# Mutating a minibinder against GsiA

The target is the glutathione import ATP-binding protein GsiA.

Target sequence: MTVETGARTLLQVSGLRKTYRTGKTEVVAVDDLSFSLRAGGALGIVGESGSGKTTTARMLIGLERPDAGQILVQGEPLAPTVRGKAARLARAKAVQIVFQDPYLSLDARISIGATIDGALRLHGLADPAARAARVRELLAQVGLGDREAAALPRKLSGGQRQRAAIARALAVGPAVLVLDEAVSALDVSVQAQVLNLLSDIRRDTGIGLVFVSHDLAVVRYVCDEALVLYRGRTMEHRPVADLLADPGHPYTKLLLASVPRPDWDPDSISRRRRELDPLAAGGNG

Starting binder: DDDDDYYLFLQAQLLFVMVQPKIHSMSPEARRKMADKVVDDYFDDDEDDEEDKEKVKEKLYDIVER

Co-folded model of the target and the binder:
């Protein structure tokens, strides 16, 4: 039997462990975490506060050093120590993150177009005409145009800022994009647009997506697999369709019970949210 | 220059990930002290320009003091 392995693996996480010490108390934030992500794949890491999902995201982007285990991106280990600007830029190209807070995602002092241009220039696109063309292409990819390119962040909605932050991350050309509660602050209709956008991007570019979220409904729609974390341990890791049809672990069942309608999808998110809220004013219930 | 300043802003933004969960429960002085610690832990005194490190701290102060 051939082993299904790394010919298309973008991200391989093996035996990841992180412990924090507070006085005499040792807290195991992540314990024996393993998973992989293929080109164009999307994984949801789901859990409540204290589950280890934030610590996992920090280790993926290189802000937190694992106590044990290994992280490989495109077959290469993440360097344990990053020294100087060139090494940090190379690390940033392996894994990019989109933050939850759209107001802190962008430099308030520069236009959206200049922000994306700067990312392209830092990562080696030297020709100004090529950069300008690429800026327009990236903005169009996230549903923004020339007006938004010329705007400072304060002139944009939170949803537009988040789409701009996605475009900036894509400008780097990463193998893996981590989305850290990236749609949780957006209006329902904007969430659908961003999730559809991300689905198109991974299909078109082969970028791997890692969604870090407490919201299983979002993961259900956009991710191929879900990995349920509780107190640093993997409770269940399955294809999303299987997990929704027949959740195996009691904790997964509890998380699904907190999502009123497991048939959530981005095309009907605004209608479904109105229907799921028993006090909804829109008459969809 | 402008490229260096933008690079340093990106570092500050990335490091904000380390403080974000706790920031709302902190005084302004505690926020700045946490920012100092996070930057000092991330930047190597022997490998990184002290001026750049201080610039990243200032940018992170702006982010956490809102």
């Amino acid at each position: 039997m051939t082993v299904e392995t790394g010919a298309r693996t973008l991200l391989q996480v093996s035996g990841l462990r992180k412990t924090y010490r507070t006085g005499k108390t040792e807290v195991v934030a992540v314990d024996d975490l393993s998973f992989s992500l293929r080109a164009g794949g999307a994984l949801g890491i789901v859990g409540e506060s204290g589950s280890g999902k934030t610590t996992t995201a920090r280790m993926l982007i290189g802000l937190e050093r694992p106590d044990a285990g290994q992280i490989l991106v495109q077959g290469e280990p993440l360097a344990p120590t990053v020294r100087g600007k060139a090494a940090r830029l190379a690390r940033a190209k392996a894994v990019q993150i989109v933050f939850q807070d759209p107001y802190l995602s962008l430099d308030a002092r520069i236009s959206i177009g200049a922000t994306i241009d700067g990312a392209l220039r830092l990562h080696g696109l030297a020709d100004p005409a090529a950069r300008a063309a690429r800026v327009r292409e990236l903005l169009a990819q996230v549903g923004l145009g020339d007006r938004e390119a010329a705007a400072l962040p304060r002139k944009l909605s939170g949803g537009q800022r988040q789409r701009a932050a996605i475009a900036r991350a894509l400008a780097v050309g990463p193998a893996v994009l981590v989305l850290d509660e990236a749609v949780s602050a957006l209006d329902v209709s904007v969430q659908a647009q961003v999730l559809n956008l991300l689905s198109d991007i991974r299909r078109d570019t082969g970028i791997g997506l890692v969604f870090v979220s407490h919201d299983l409904a979002v993961v259900r729609y956009v991710c191929d697999e879900a990995l349920v974390l509780y107190r640093g341990r993997t409770m269940e890791h399955r294809p999303v369709a299987d997990l929704l049809a027949d959740p195996g672990h009691p904790y997964t069942k509890l998380l699904l019970a907190s999502v009123p309608r497991p048939d959530w999808d981005p095309d009907s998110i605004s209608r479904r949210r109105r229907e799921l809220d028993p006090l909804a004013a829109g008459g969809n219930g | 220059d402008d490229d260096d300043d933008y690079y340093l802003f990106l570092q500050a933004q990335l490091l904000f990930v380390m403080v974000q969960p706790k920031i709302h429960s902190m005084s302004p002085e505690a926020r700045r002290k946490m920012a100092d610690k996070v930057v000092d832990d991330y930047f190597d005194d022997d490998e990184d320009d002290e001026e750049d490190k201080e610039k990243v701290k200032e940018k992170l102060y702006d982010i956490v003091e809102r």

Every structure and outcome here reflects how a computer model sees the interface, and none comes from a laboratory measurement.

## Y7->V and L15->Y

In the binder's first helix, Y7 rests against the target's K85, L89 and L122, while L15 grazes its L63. Do Y7->V and L15->Y make this a weaker binder?

Prediction: Yes, far weaker. The model finds no reliable placement. Valine may be too short to replace the ring, though either mutation could be responsible.

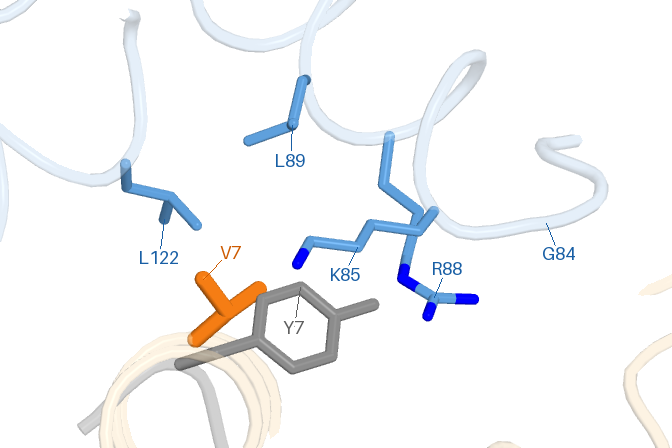
Y7->V near target K85, L89 and L122, with the old side chain gray, the new one orange and target residues blue. In every panel, a dashed line is a polar contact in that particular model; a bond that most other predictions lack is treated as absent in the text.

## Q13->L

Q13, in the same helix, touches target F99 and S105 and hydrogen-bonds to R168 and the backbone of L104 and S105. True or false: Q13->L weakens binding.

Prediction: True, it becomes weaker. Leucine lies against F99, L104 and S105, but its side chain cannot hydrogen-bond, which probably costs it in this baseline.

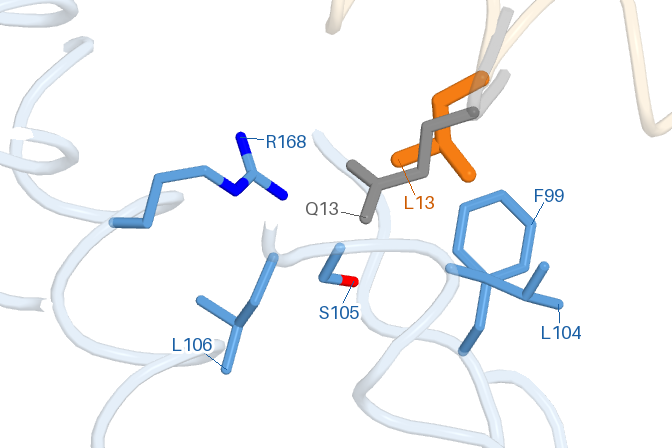
Q13->L among target F99, L104, S105 and R168.

## F9->I

The binder's F9 leans on target L106 and D107. Does the F9->I mutant still hold on as well?

Prediction: Yes, about as well. Isoleucine only brushes target D107 and I110, so the ring seems dispensable. The baseline stays.

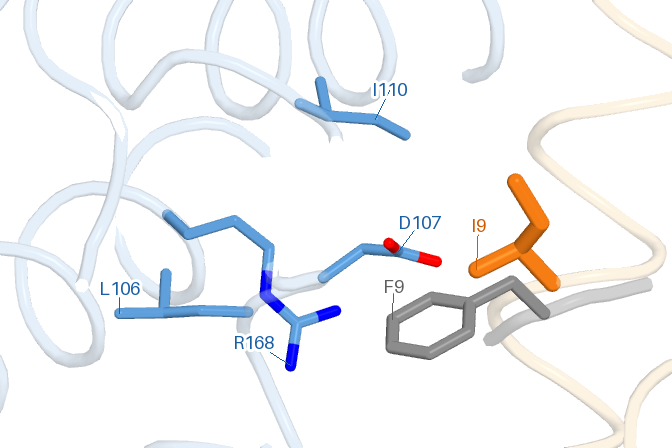
F9->I beside target L106, D107 and I110.

## F9->M and D48->Q

Besides F9's contact with target L106 and D107, the binder has a salt bridge from loop residue D48 to target R88. Do F9->M and D48->Q weaken binding?

Prediction: Yes, greatly. No trustworthy complex emerges. Neutral glutamine cannot form a salt bridge, a possible cause that this pair alone cannot establish.

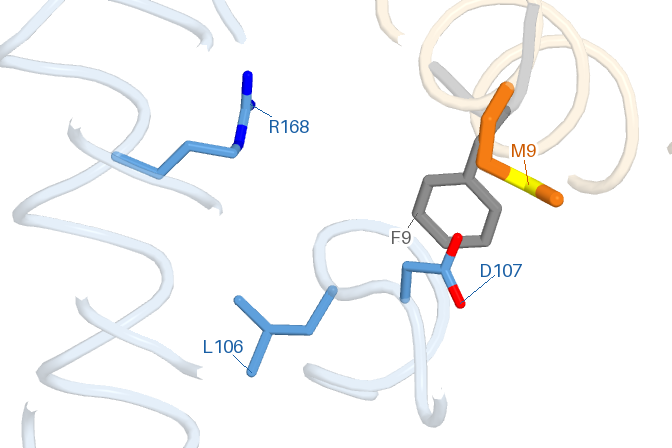
F9->M beside target L106 and D107.

## L14->E, P21->V and Y42->R

The binder's L14 meets target L63, P21 skims R58, and Y42, in the second helix, lies against L63 and R88. True or false: L14->E, P21->V and Y42->R weaken binding.

Prediction: True, by a wide margin. The binder's position becomes uncertain. Placing charges against a greasy leucine, one of them also near positive R88, is a plausible cause.

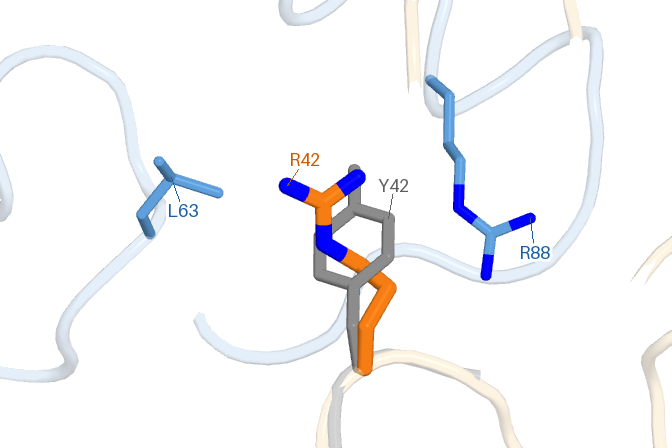
Y42->R near target L63 and R88, with the mutant laid onto the earlier design's pose.

## Y7->L and I63->F

Y7 contacts target K85, L89 and L122, and the binder's third-helix I63 just reaches target L104. Does the mutant with Y7->L and I63->F hold on as well?

Prediction: No, far less well. It has no dependable pose. Leucine may lack tyrosine's broad face, or the added phenylalanine may crowd the binder's helices.

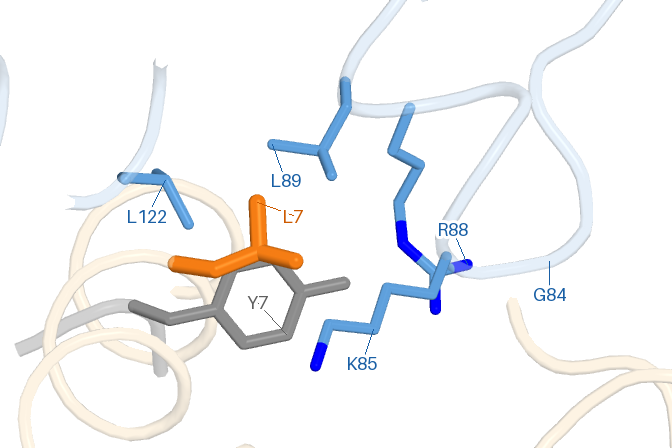
Y7->L near target K85, L89 and L122.

## F43->E

The binder's loop residue F43 sits against target R88. Does F43->E make this a weaker binder?

Prediction: Yes, much weaker. The model cannot settle on a complex. Although glutamate could pair with arginine, the ring apparently matters more, as a surface for R88 or as support for the loop.

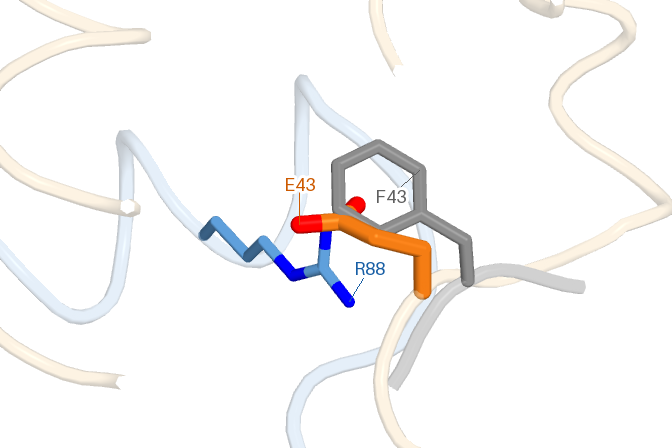
F43->E beside target R88.

## F9->N and V17->I

F9 touches target L106 and D107. Farther along the helix, V17 contacts target L63 and F99 and hydrogen-bonds through its backbone to R58. True or false: F9->N and V17->I weaken binding.

Prediction: True, severely. No convincing pose remains. Isoleucine might overfill the space, or polar asparagine might suit position 9 poorly.

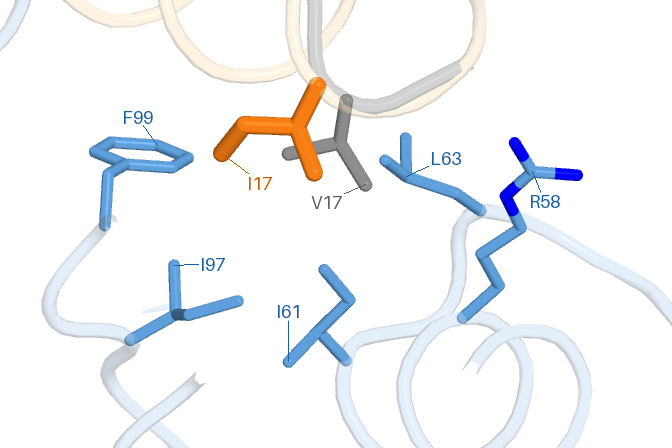
V17->I near target R58, L63 and F99, with the mutant laid onto the earlier design's pose.

## Q13->I

The binder's Q13 hydrogen-bonds to target R168 and the backbone of L104 and S105. Does the Q13->I mutant hold on as well?

Prediction: No, far less well. Its placement is unreliable. Isoleucine lacks the amide, as leucine does, and its branching near the backbone may fit worse still.

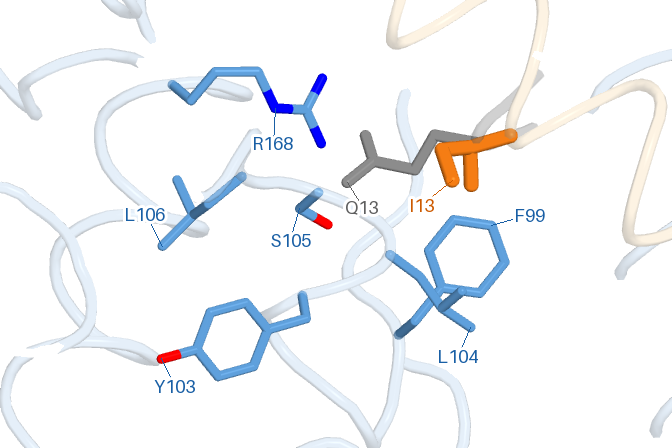
Q13->I among target F99, L104, S105 and R168.

## Y42->K and E47->P

The binder's Y42 rests on target L63 and R88, and its loop residue E47 on R83. Do Y42->K and E47->P weaken binding?

Prediction: Yes, sharply. The model gives no credible arrangement. Lysine may be repelled by R88, while proline could distort the loop.

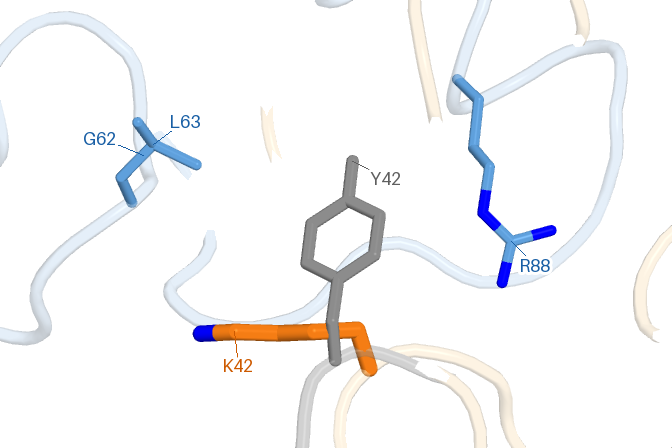
Y42->K near target L63 and R88.

## F9->M

Here the binder's F9, which lies against target L106 and D107, changes alone. True or false: F9->M weakens binding.

Prediction: False, it becomes stronger, and this mutant is the new baseline. Methionine only grazes D107. Elsewhere, binder L14 gains target F99, D48 hydrogen-bonds to the backbone of target G84, and Y6 loses target I110. A flexible side chain may let the helix settle better. The earlier pair's setback now points toward D48->Q.

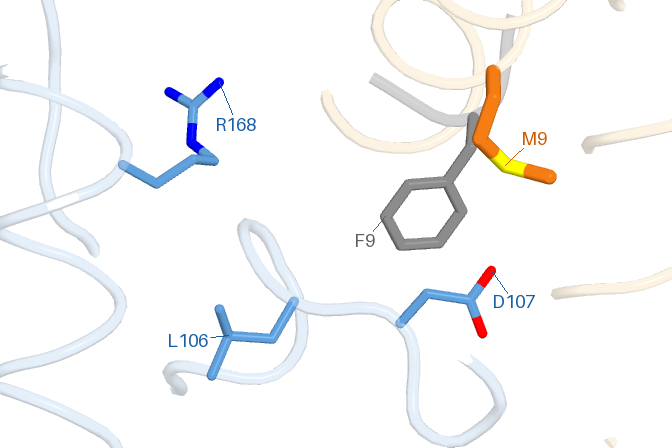
F9->M near target L106, D107 and R168.

## D2->E, M18->L and Q20->K

In the first helix, D2 has no lasting target contact, M18 touches target R58, L63 and E64, and Q20 skims D101 and L104. Does the mutant with D2->E, M18->L and Q20->K hold on as well?

Prediction: Yes, and even better, so all three enter the baseline. K20 forms a salt bridge with D101, L18 keeps R58 and L63, and E2 brushes target R121. The new charge pair is a likely contributor, but no mutation is isolated.

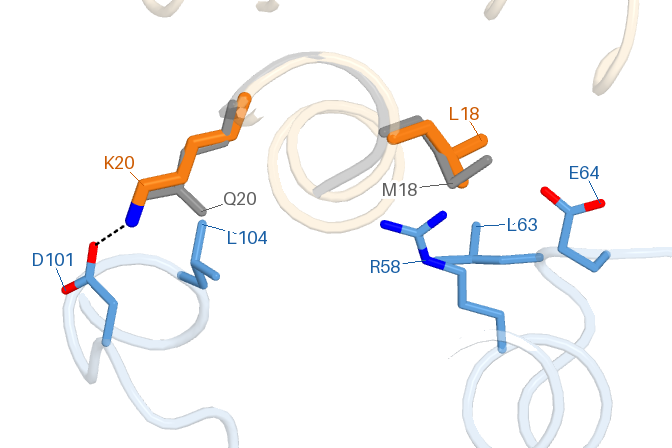
M18->L and Q20->K near target R58, L63, E64 and D101.

## E47->R

The binder's E47 lies against target R83. Does E47->R make this a weaker binder?

Prediction: No, binding is essentially unchanged, and the baseline stays. Arginine also lies against R83, suggesting that this contact depends little on charge.

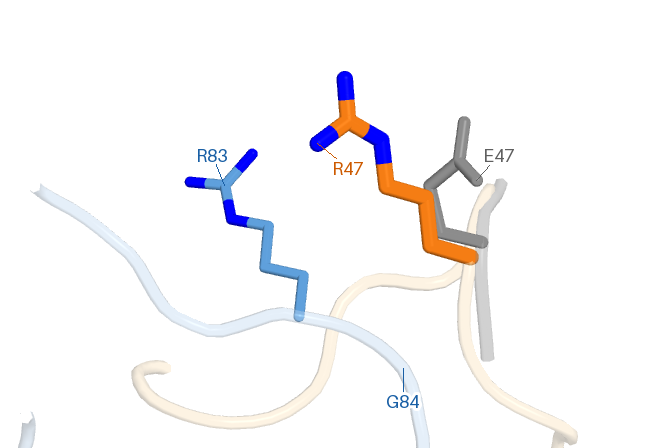
E47->R beside target R83 and G84.

## L10->T and V17->S

The binder's L10 now only grazes target L122 and R168. V17 touches target L63, F99 and L104, with a backbone hydrogen bond to R58. True or false: L10->T and V17->S weaken binding.

Prediction: False, it becomes stronger, and both join the baseline. T10 brushes R168, S17 retains F99, and binder Y6 gains a hydrogen bond to the backbone of target A119. Smaller side chains may let the helix seat better, though their separate effects are unknown.

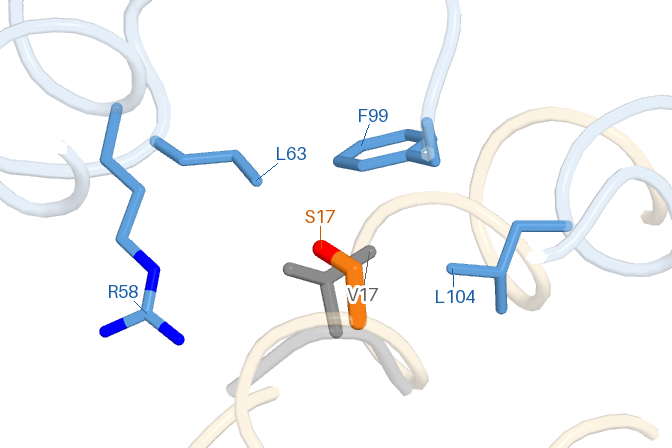
V17->S near target R58, L63, F99 and L104.

## Y7->Q and D44->W

Y7 rests on target K85, L89 and L122, while the binder's loop residue D44 forms a salt bridge with target R83. Does the mutant with Y7->Q and D44->W hold on as well?

Prediction: No, less well. Q7 still reaches L89 and L122 and hydrogen-bonds to K85's backbone. W44 meets target R65 instead of R83, and binder Y42 loses target R88. Losing the ring, the salt bridge or both may outweigh the new contacts.

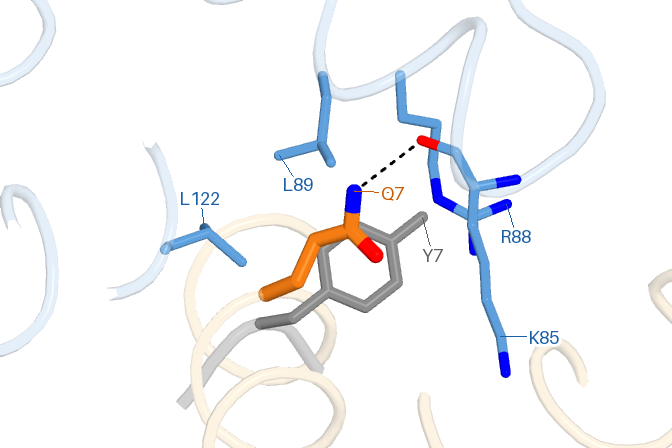
Y7->Q near target K85, L89 and L122.

## Q13->L in the updated baseline

Q13 now touches target L104 and hydrogen-bonds to the backbone of L106. Does Q13->L weaken this binder?

Prediction: No, binding barely shifts, and the baseline stays. Leucine lightly touches target Y103 through D107. Binder D45 and D46 gain target R83, while D48 loses G84 and R88. With Q13 no longer bonded to R168, there may be less to lose than before.

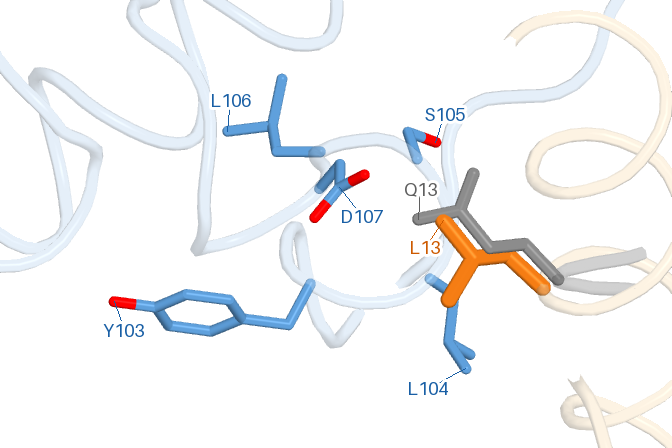
Q13->L beside target Y103 through D107.

## Q13->L and F16->L

The binder's Q13 and F16 both touch target L104, and Q13 hydrogen-bonds to L106's backbone. True or false: Q13->L and F16->L weaken binding.

Prediction: False, it stays about the same, and neither is kept. L13 again skims Y103 through D107, and L16 keeps L104, so a smaller hydrophobic side chain appears sufficient there.

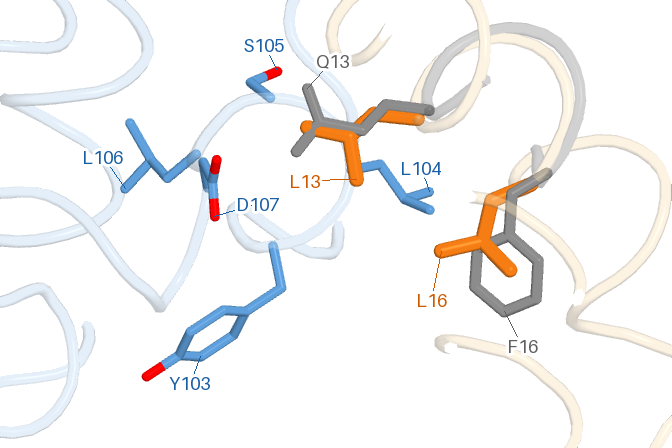
Q13->L and F16->L beside target Y103 through D107.

## The resulting design

The best design carries D2->E, F9->M, L10->T, V17->S, M18->L and Q20->K. It is predicted to bind far better than the start, with a confidently modelled interface.

Final binder: DEDDDYYLMTQAQLLFSLVKPKIHSMSPEARRKMADKVVDDYFDDDEDDEEDKEKVKEKLYDIVER

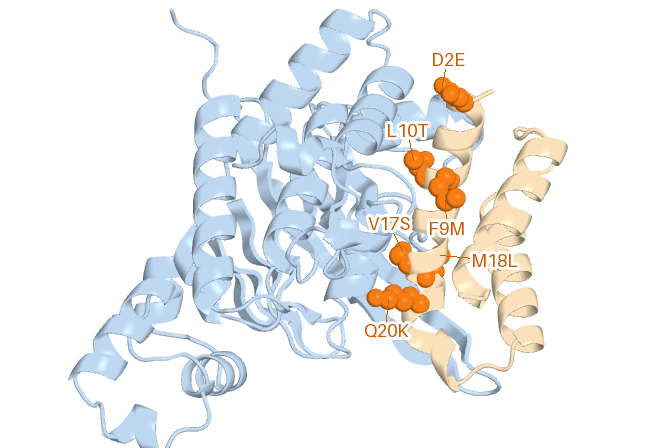
The final complex, with the target pale blue, the binder pale orange and side chains that differ from the start as orange spheres.

## What GsiA wants from a binder

The predictions favor a first helix that covers the target's hydrophobic patches: Y6 and Y7 around target L122, L14 and L18 around L63, and phenylalanine or leucine at 16 against L104. They favor methionine over phenylalanine at 9 and, as a pair, small polar residues at 10 and 17. Glutamine at 13 hydrogen-bonds to the target's backbone, and leucine matches it only in the later baseline.

Around this core, the favored design has complementary charges: E2 and D3 with target R121, D4 with K85, K20 with D101, D44 with R83, and D48 with R88. Its aromatic Y42 and F43 also meet R88.

The predictions argue against glutamate at 43 and isoleucine at 13. They also discourage replacing Y7, putting a positive charge at 42 or neutralizing D48, although those changes appear only alongside other mutations.